Substitutions in a Nanobody Directed at CusF

The target is the copper binding periplasmic protein CusF from Leptothrix ochracea.

Target sequence: MLTPISPILRRALALTSLACTAFITLGTAVSAHAEPVKGEVIKVMASQQKLTLRHEAIPSLDMPPMTMNYRVAKPELLSSVKAGDKVIFEAEDRQGNFIVTQLKVQP

Starting nanobody, numbered sequentially along the chain: EVQLVESGGGLVQPGGSLRLSCVGSGRLSNYVFMGWYRQAPGQEPEFLARINYDGDTTYADSVKGRFTISRDLAKSTVYLQMDYLKPEDTAVYYCNALGMGSPEQAWGQGTQVTVSS

The predicted pose of the binder on its target:
Amino acid sequence: MLTPISPILRRALALTSLACTAFITLGTAVSAHAEPVKGEVIKVMASQQKLTLRHEAIPSLDMPPMTMNYRVAKPELLSSVKAGDKVIFEAEDRQGNFIVTQLKVQP
Amino acid sequence: EVQLVESGGGLVQPGGSLRLSCVGSGRLSNYVFMGWYRQAPGQEPEFLARINYDGDTTYADSVKGRFTISRDLAKSTVYLQMDYLKPEDTAVYYCNALGMGSPEQAWGQGTQVTVSS
Repeated sequence: MLTPISPILRRALALTSLACTAFITLGTAVSAHAEPVKGEVIKVMASQQKLTLRHEAIPSLDMPPMTMNYRVAKPELLSSVKAGDKVIFEAEDRQGNFIVTQLKVQP
Repeated sequence: EVQLVESGGGLVQPGGSLRLSCVGSGRLSNYVFMGWYRQAPGQEPEFLARINYDGDTTYADSVKGRFTISRDLAKSTVYLQMDYLKPEDTAVYYCNALGMGSPEQAWGQGTQVTVSS
């Protein structure tokens, strides 16, 4: 007498139908990397550890292309830049404060 | 250049609720973001919440689940709904904003919230 364990067999069949779901999960590995952003230095405010950047969009911060005053994480970042410089930079949202963490003049 | 006026502060008992309002000059579509900070005496200012031009919101961990930011574009107004208030929430609450035409954030004059226990 074949007395199938119907609840277990139904779960086994559902697992085989989920084989297509494994294909979708391969695309969900997300690394939160700060992407370099192109900008231009408009003004350096060294005494406030700030600068004004006109920059392209920053999708990770939900920012459009714009001009904004930024604090820098370290005052040393300001020592190598001046108004008019084209730069590549990275910025973070530290508890509501937008902070430039890397800043480099483009050749 | 952007003018911000807060209202809705006051005295509330612990466990109570308040809704703060911040009216901005001009259209909110001209704002990159609007947000709320608070400062208790002798403390550094604390970020609470921000709503961006596309409607996306960001919350400080300390208030997530209790505070809700929202906006009414037609009224140029941003709201902070504050629920389950605690004595630790006692502070001056400031609205801030960044308009598209200025690199500097604007700040309101603040509204006092007092949670008595």

All structures and effects on binding described here are computed predictions, and none has been confirmed by experiment.

Against the starting sequence, the mutant D56F/G99R likely wins on binding. Asp56 in CDR2 lies close to Asp62 in a target loop, and phenylalanine, though it only grazes that residue, presumably relieves the repulsion. Position 99 in CDR3 makes no lasting contact as glycine or arginine. Other contacts shift, including a new salt bridge from binder Glu104 to target Lys50, so neither substitution can take sole credit. This mutant becomes the parent sequence.

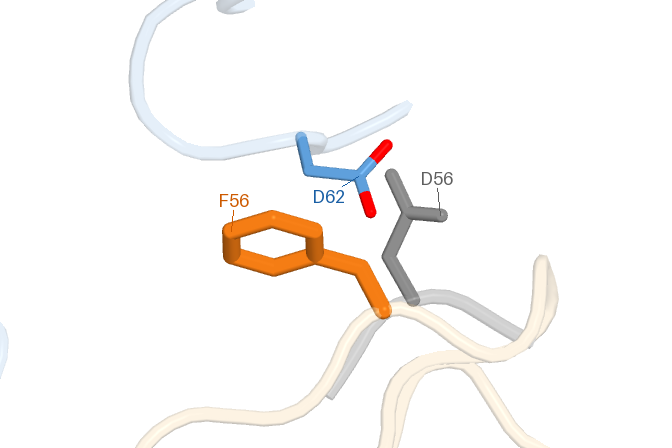
D56F beside target Asp62, with the old side chain in gray, the new one in orange and target residues in blue. Throughout, dashed lines are the polar contacts of just the one model drawn; some don't hold up in repeat predictions, and the text doesn't count them.

The predicted effect of F33E/N52S on binding is strongly unfavorable. In the parent, Phe33 of CDR1 rests against target Phe98, and Asn52 of CDR2 hydrogen bonds to target Asp62. The mutant has no reliable modelled pose. Placing a charge against an aromatic ring and shortening a hydrogen bond donor could each contribute.

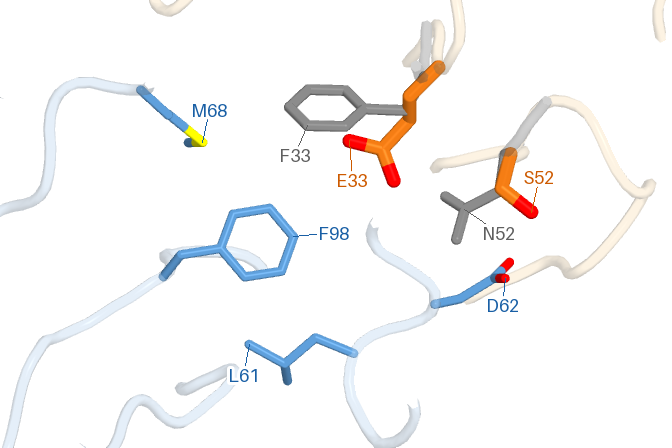
F33E/N52S laid onto the parent's pose, with target Leu61, Asp62, Met68 and Phe98.

If you make R50E/Y53A in CDR2, predicted binding falls sharply. Binder Arg50 forms a salt bridge with target Asp93, hydrogen bonds to the Gly96 backbone and lies against Phe98, while binder Tyr53 covers target Asp62 and Pro64. The mutant cannot be placed with confidence. Glutamate would probably repel Asp93, and alanine is too small to replace the ring.

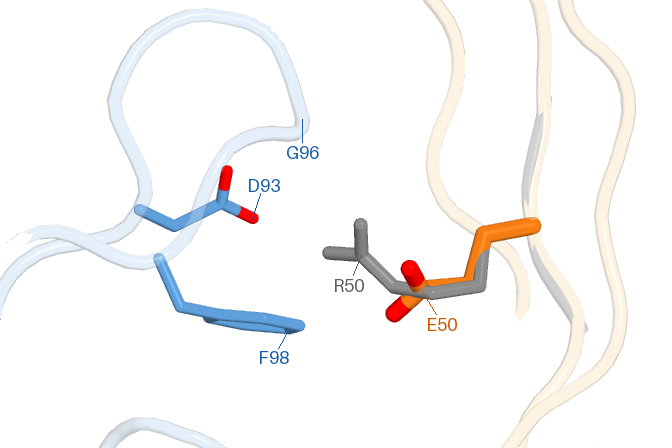
R50E laid onto the parent's pose, with target Asp93, Gly96 and Phe98.

Against the parent sequence, P103R/E104G likely loses heavily on binding. These CDR3 residues meet the target's strands: Pro103 sits on Thr67 and Met68 and makes a backbone hydrogen bond with Asn69, while Glu104 pairs with Lys50 and hydrogen bonds to Asn69. No dependable pose emerges, perhaps because the mutant gives up both a rigid ring and an acidic side chain.

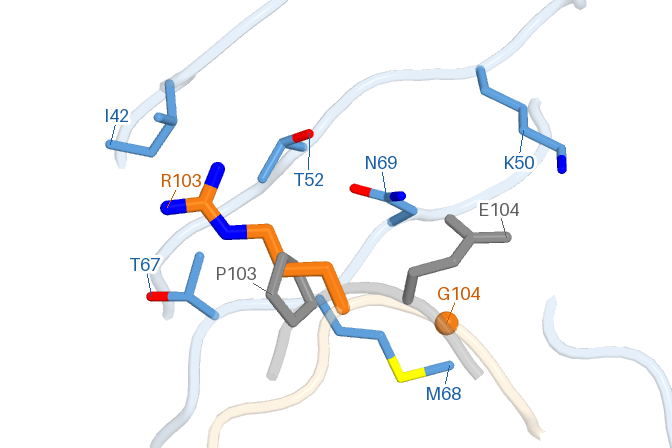
P103R/E104G with target Lys50, Thr52, Thr67, Met68 and Asn69.

For V32F/M100F, the computed effect on binding is favorable. Val32 in CDR1 touches only target Met66, whereas phenylalanine also reaches Asp62, Met63, Pro64 and Phe98. In CDR3, Phe100 takes over methionine's contact with target Pro64. Binder residues 33, 52 and 53 give up some packing, but the new rings appear to suit this largely nonpolar surface. Both substitutions pass into the parent sequence.

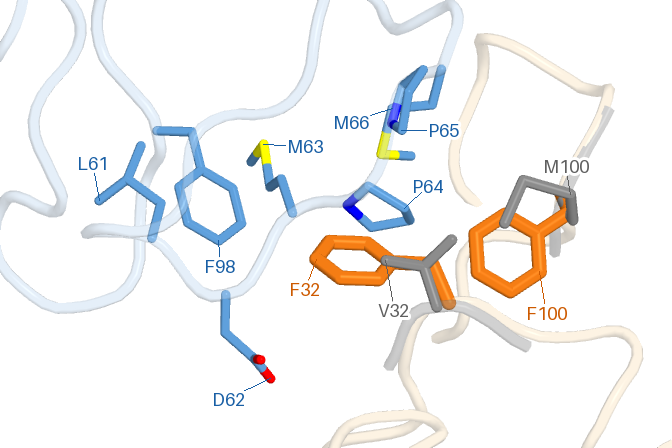
V32F/M100F with target residues Leu61 through Met66 and Phe98.

Make L98Y/F100Y in CDR3, and expected binding drops steeply. The tyrosines retain the old contacts, position 98 with target Met68 and position 100 with Pro64. However, binder Phe32 loses target Met63, Pro64 and Phe98, while Phe33 picks up Met63 and Phe98. The added bulk or hydroxyl groups may disturb the neighboring packing.

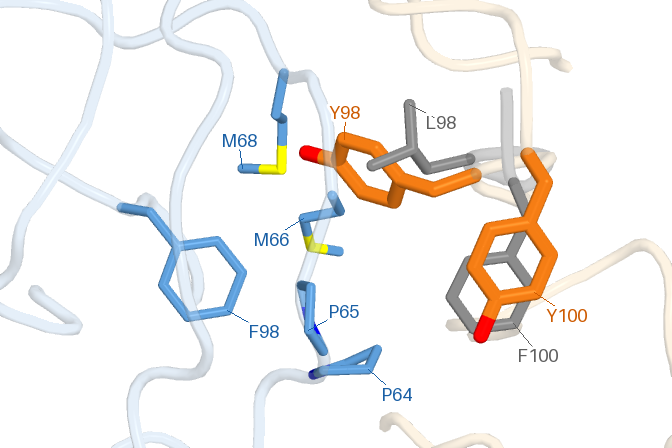
L98Y/F100Y with target Pro64, Pro65, Met66, Met68 and Phe98.

Compared with the parent sequence, F32S/D54R likely loses on binding. Serine keeps only target Met66 from the broad patch under Phe32. In CDR2, Arg54 turns a repulsion with target Asp62 into a salt bridge, which apparently cannot make up for the missing ring.

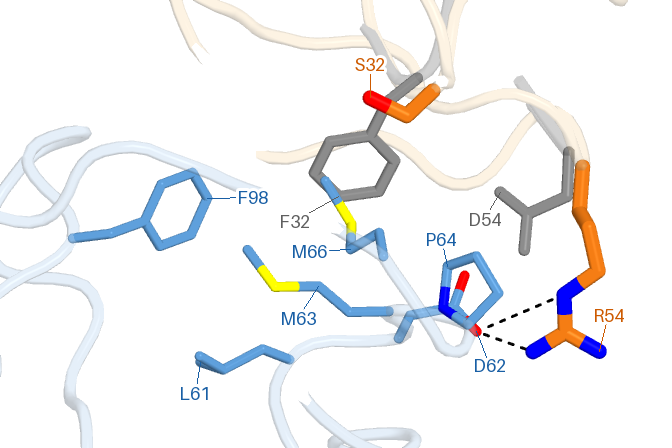
F32S/D54R with target Asp62, Met63, Pro64, Met66 and Phe98.

The modelled effect of T58V/F100Y on binding is very unfavorable. Position 58 in CDR2 only brushes target Asp93 as either residue, and Tyr100 still lies on target Pro64, so the contacts do not explain the loss. Two poor mutants now share Tyr100, which casts suspicion on its hydroxyl without isolating it.

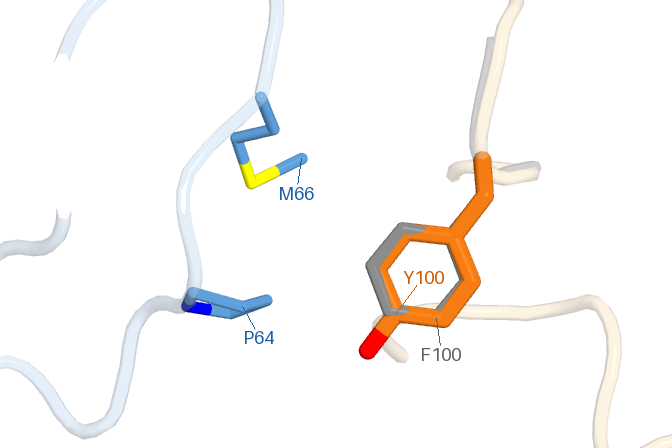
F100Y with target Pro64 and Met66.

If you introduce D54L/E104L, predicted binding goes down. Leu54 removes a negative charge near target Asp62 but hardly touches it, and Leu104 cannot make glutamate's hydrogen bond to target Asn69. Binder Asn52 also loses its bond to Asp62. The lost polar contacts plausibly outweigh any relief of repulsion.

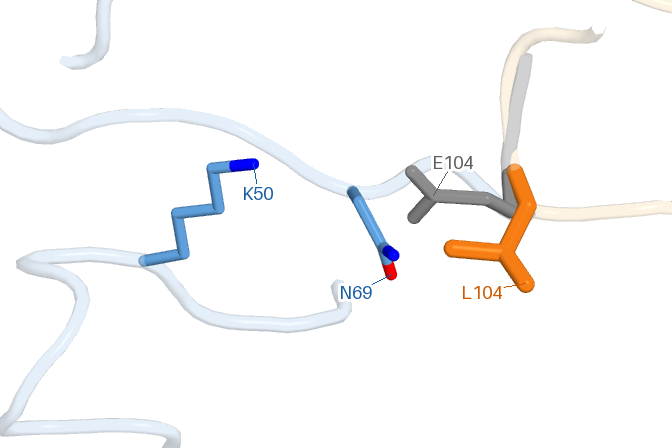
E104L with target Lys50 and Asn69.

Against the parent sequence, F33I/F100W likely loses by a wide margin. Ile33 gains packing against target Phe98, and Trp100 stays on Pro64. Yet binder Phe32 leaves Phe98, framework Tyr37 loses its hydrogen bond to target Asn97, and Pro103 loses its backbone bond to Asn69. The new shapes may unsettle the fit well beyond their own positions.

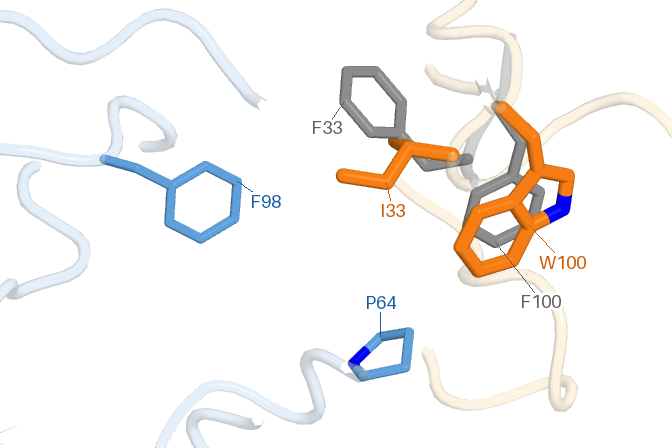
F33I/F100W with target Pro64 and Phe98, the parent laid onto the mutant's pose.

The predicted effect of F100I/P103K on binding is strongly unfavorable. Ile100 no longer holds target Pro64. Lys103 keeps the backbone bond to Asn69 and the contact with Thr67, but trades target Met68 for Thr52. Binder Tyr37 and Arg50 also lose hydrogen bonds. A branched side chain seems a poor substitute for a flat ring against proline.

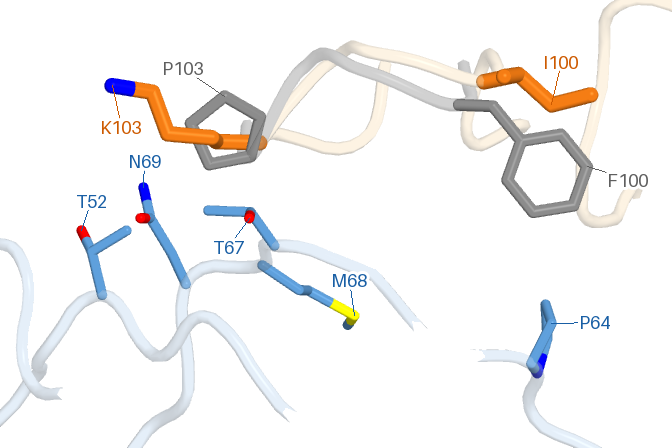
F100I/P103K with target Thr52, Pro64, Thr67, Met68 and Asn69.

With F100M/P103R in this binder, computed binding falls sharply. Methionine, the original residue at 100, makes no stable contact here. Arg103 preserves the backbone bond and reaches target Thr52 but leaves Thr67 and Met68. Both positions thus give up packing, and either could account for the decline.

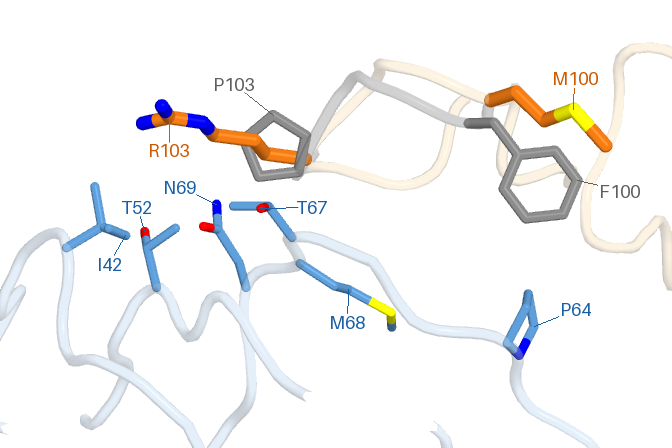
F100M/P103R with target Thr52, Pro64, Thr67, Met68 and Asn69.

Against the parent sequence, D54R/P103H likely ties on binding. Arg54 forms a salt bridge with target Asp62, while His103 keeps the backbone bond and Thr67 but exchanges Met68 for target Thr52. A gain may offset a loss, or both substitutions may be nearly neutral. The parent is retained.

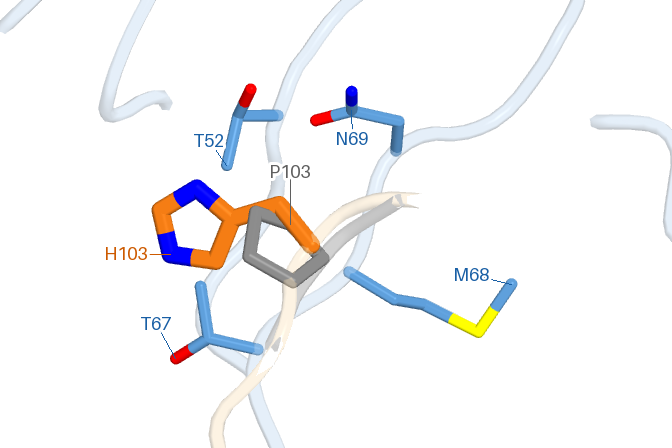
P103H with target Thr52, Thr67, Met68 and Asn69, the parent laid onto the mutant's pose.

The expected effect of D54L/F56N on binding is favorable. Leu54 rests against target Asp62 where aspartate presented a like charge, and Asn56 hydrogen bonds to Asp62 where phenylalanine merely leaned on it. Binder Tyr53 gains a bond to the same residue's backbone, although Phe32 leaves Pro64. Uncharged neighbors that include hydrogen bond donors seem to suit this aspartate. The mutant becomes the parent sequence.

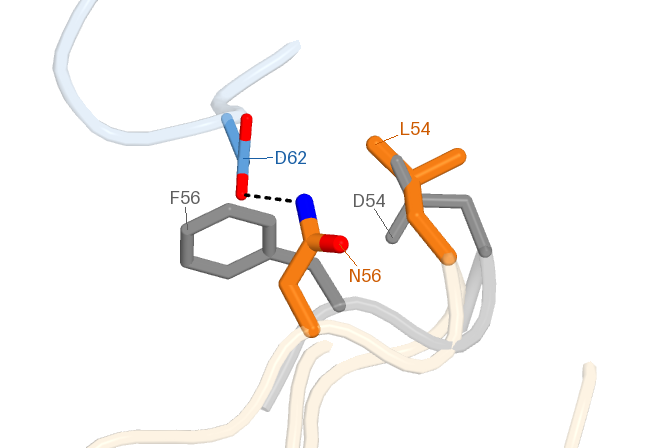
D54L/F56N with target Asp62.

If you make L54Y/S102A, predicted binding goes down. Tyr54 still contacts target Asp62, and CDR3 position 102 only skims Thr67 before and after. Binder Tyr53, however, loses both its bond to the Asp62 backbone and its packing on Pro64, suggesting that a second ring crowds it.

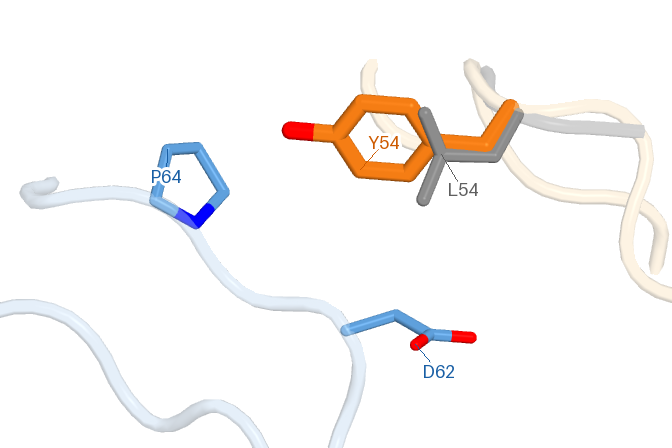
L54Y with target Asp62 and Pro64.

Against the parent sequence, Y53V/F100V likely loses heavily on binding. Both aromatic residues lie on target Pro64, with Tyr53 also bonding to the Asp62 backbone and Phe100 touching Met66. Neither valine maintains a contact, presumably because it is too short to reach.

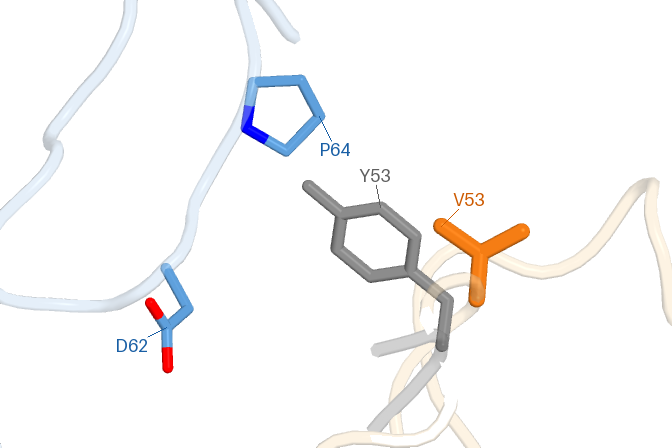
Y53V with target Asp62 and Pro64.

For F32M/P103I, the modelled effect on binding is unfavorable. Met32 keeps target Met63 and Met66 but exchanges Phe98 for Pro64. Ile103 preserves all of proline's contacts, while binder Tyr37 loses its bond to target Asn97. Hydrophobic character alone may not replace the shape and rigidity of these rings.

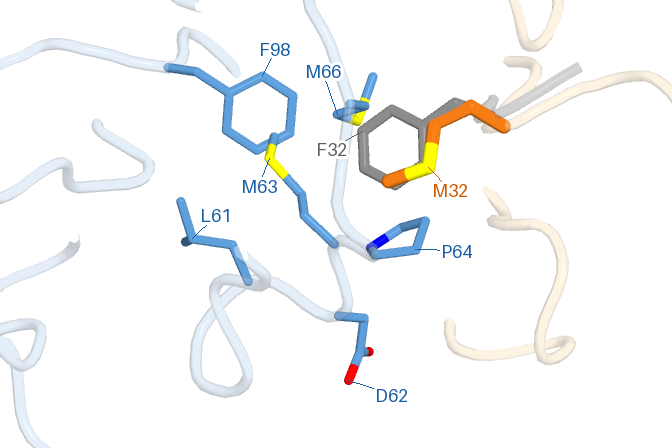
F32M with target Met63, Pro64, Met66 and Phe98.

Make F32R/L98P, and predicted binding drops steeply. In the parent, Phe32 and Leu98 cover target Met63, Met66, Met68 and Phe98 between them. The mutant yields no trustworthy pose. Arginine would bring a charge onto this nonpolar patch, and proline could distort the base of CDR3.

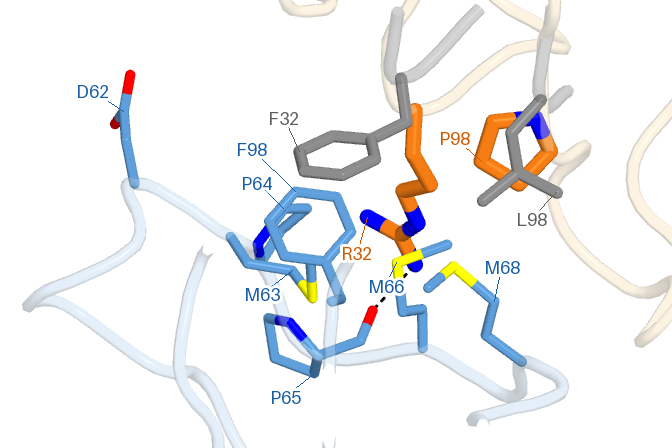
F32R/L98P with target Met63, Pro64, Met66, Met68 and Phe98.

The best design carries V32F/D54L/D56N/G99R/M100F relative to the start. It has a confidently modelled interface and is predicted to bind far better than the starting nanobody.

Final sequence: EVQLVESGGGLVQPGGSLRLSCVGSGRLSNYFFMGWYRQAPGQEPEFLARINYLGNTTYADSVKGRFTISRDLAKSTVYLQMDYLKPEDTAVYYCNALRFGSPEQAWGQGTQVTVSS

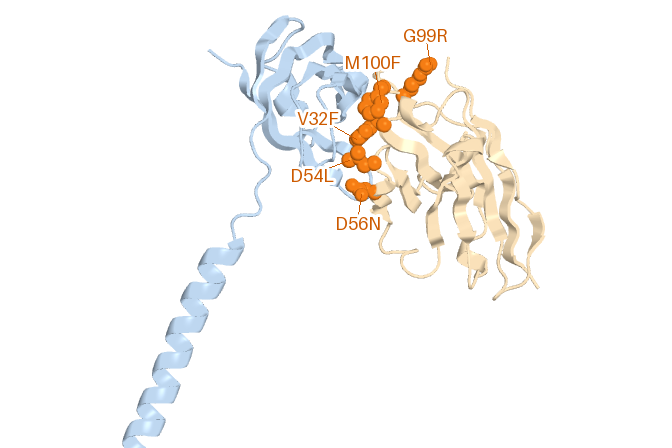
The final complex, with the target in pale blue, the binder in pale orange and side chains that differ from the start as orange spheres.

The predictions favor a binder that covers the target's Met63, Pro64, Met66, Met68 and Phe98 with closely fitting nonpolar side chains: phenylalanine at binder positions 32, 33 and 100, tyrosine at 53 and leucine at 98. Around target Asp62 they favor uncharged residues, with Asn52, Tyr53 and Asn56 donating hydrogen bonds and Leu54 packing alongside. The preferred design also keeps Arg50 paired with target Asp93, framework Tyr37 and Phe47 against target residues 95 to 97, and Pro103 and Glu104 at the strand from Thr67 to Asn69.

The predictions disfavor acidic residues facing Asp62 or Asp93, small or charged residues on the nonpolar patch, and lysine or arginine at binder position 103. Every mutant that replaces Phe100 fares much worse, even with another aromatic residue. Because all substitutions come in pairs, these preferences for single positions remain inferences.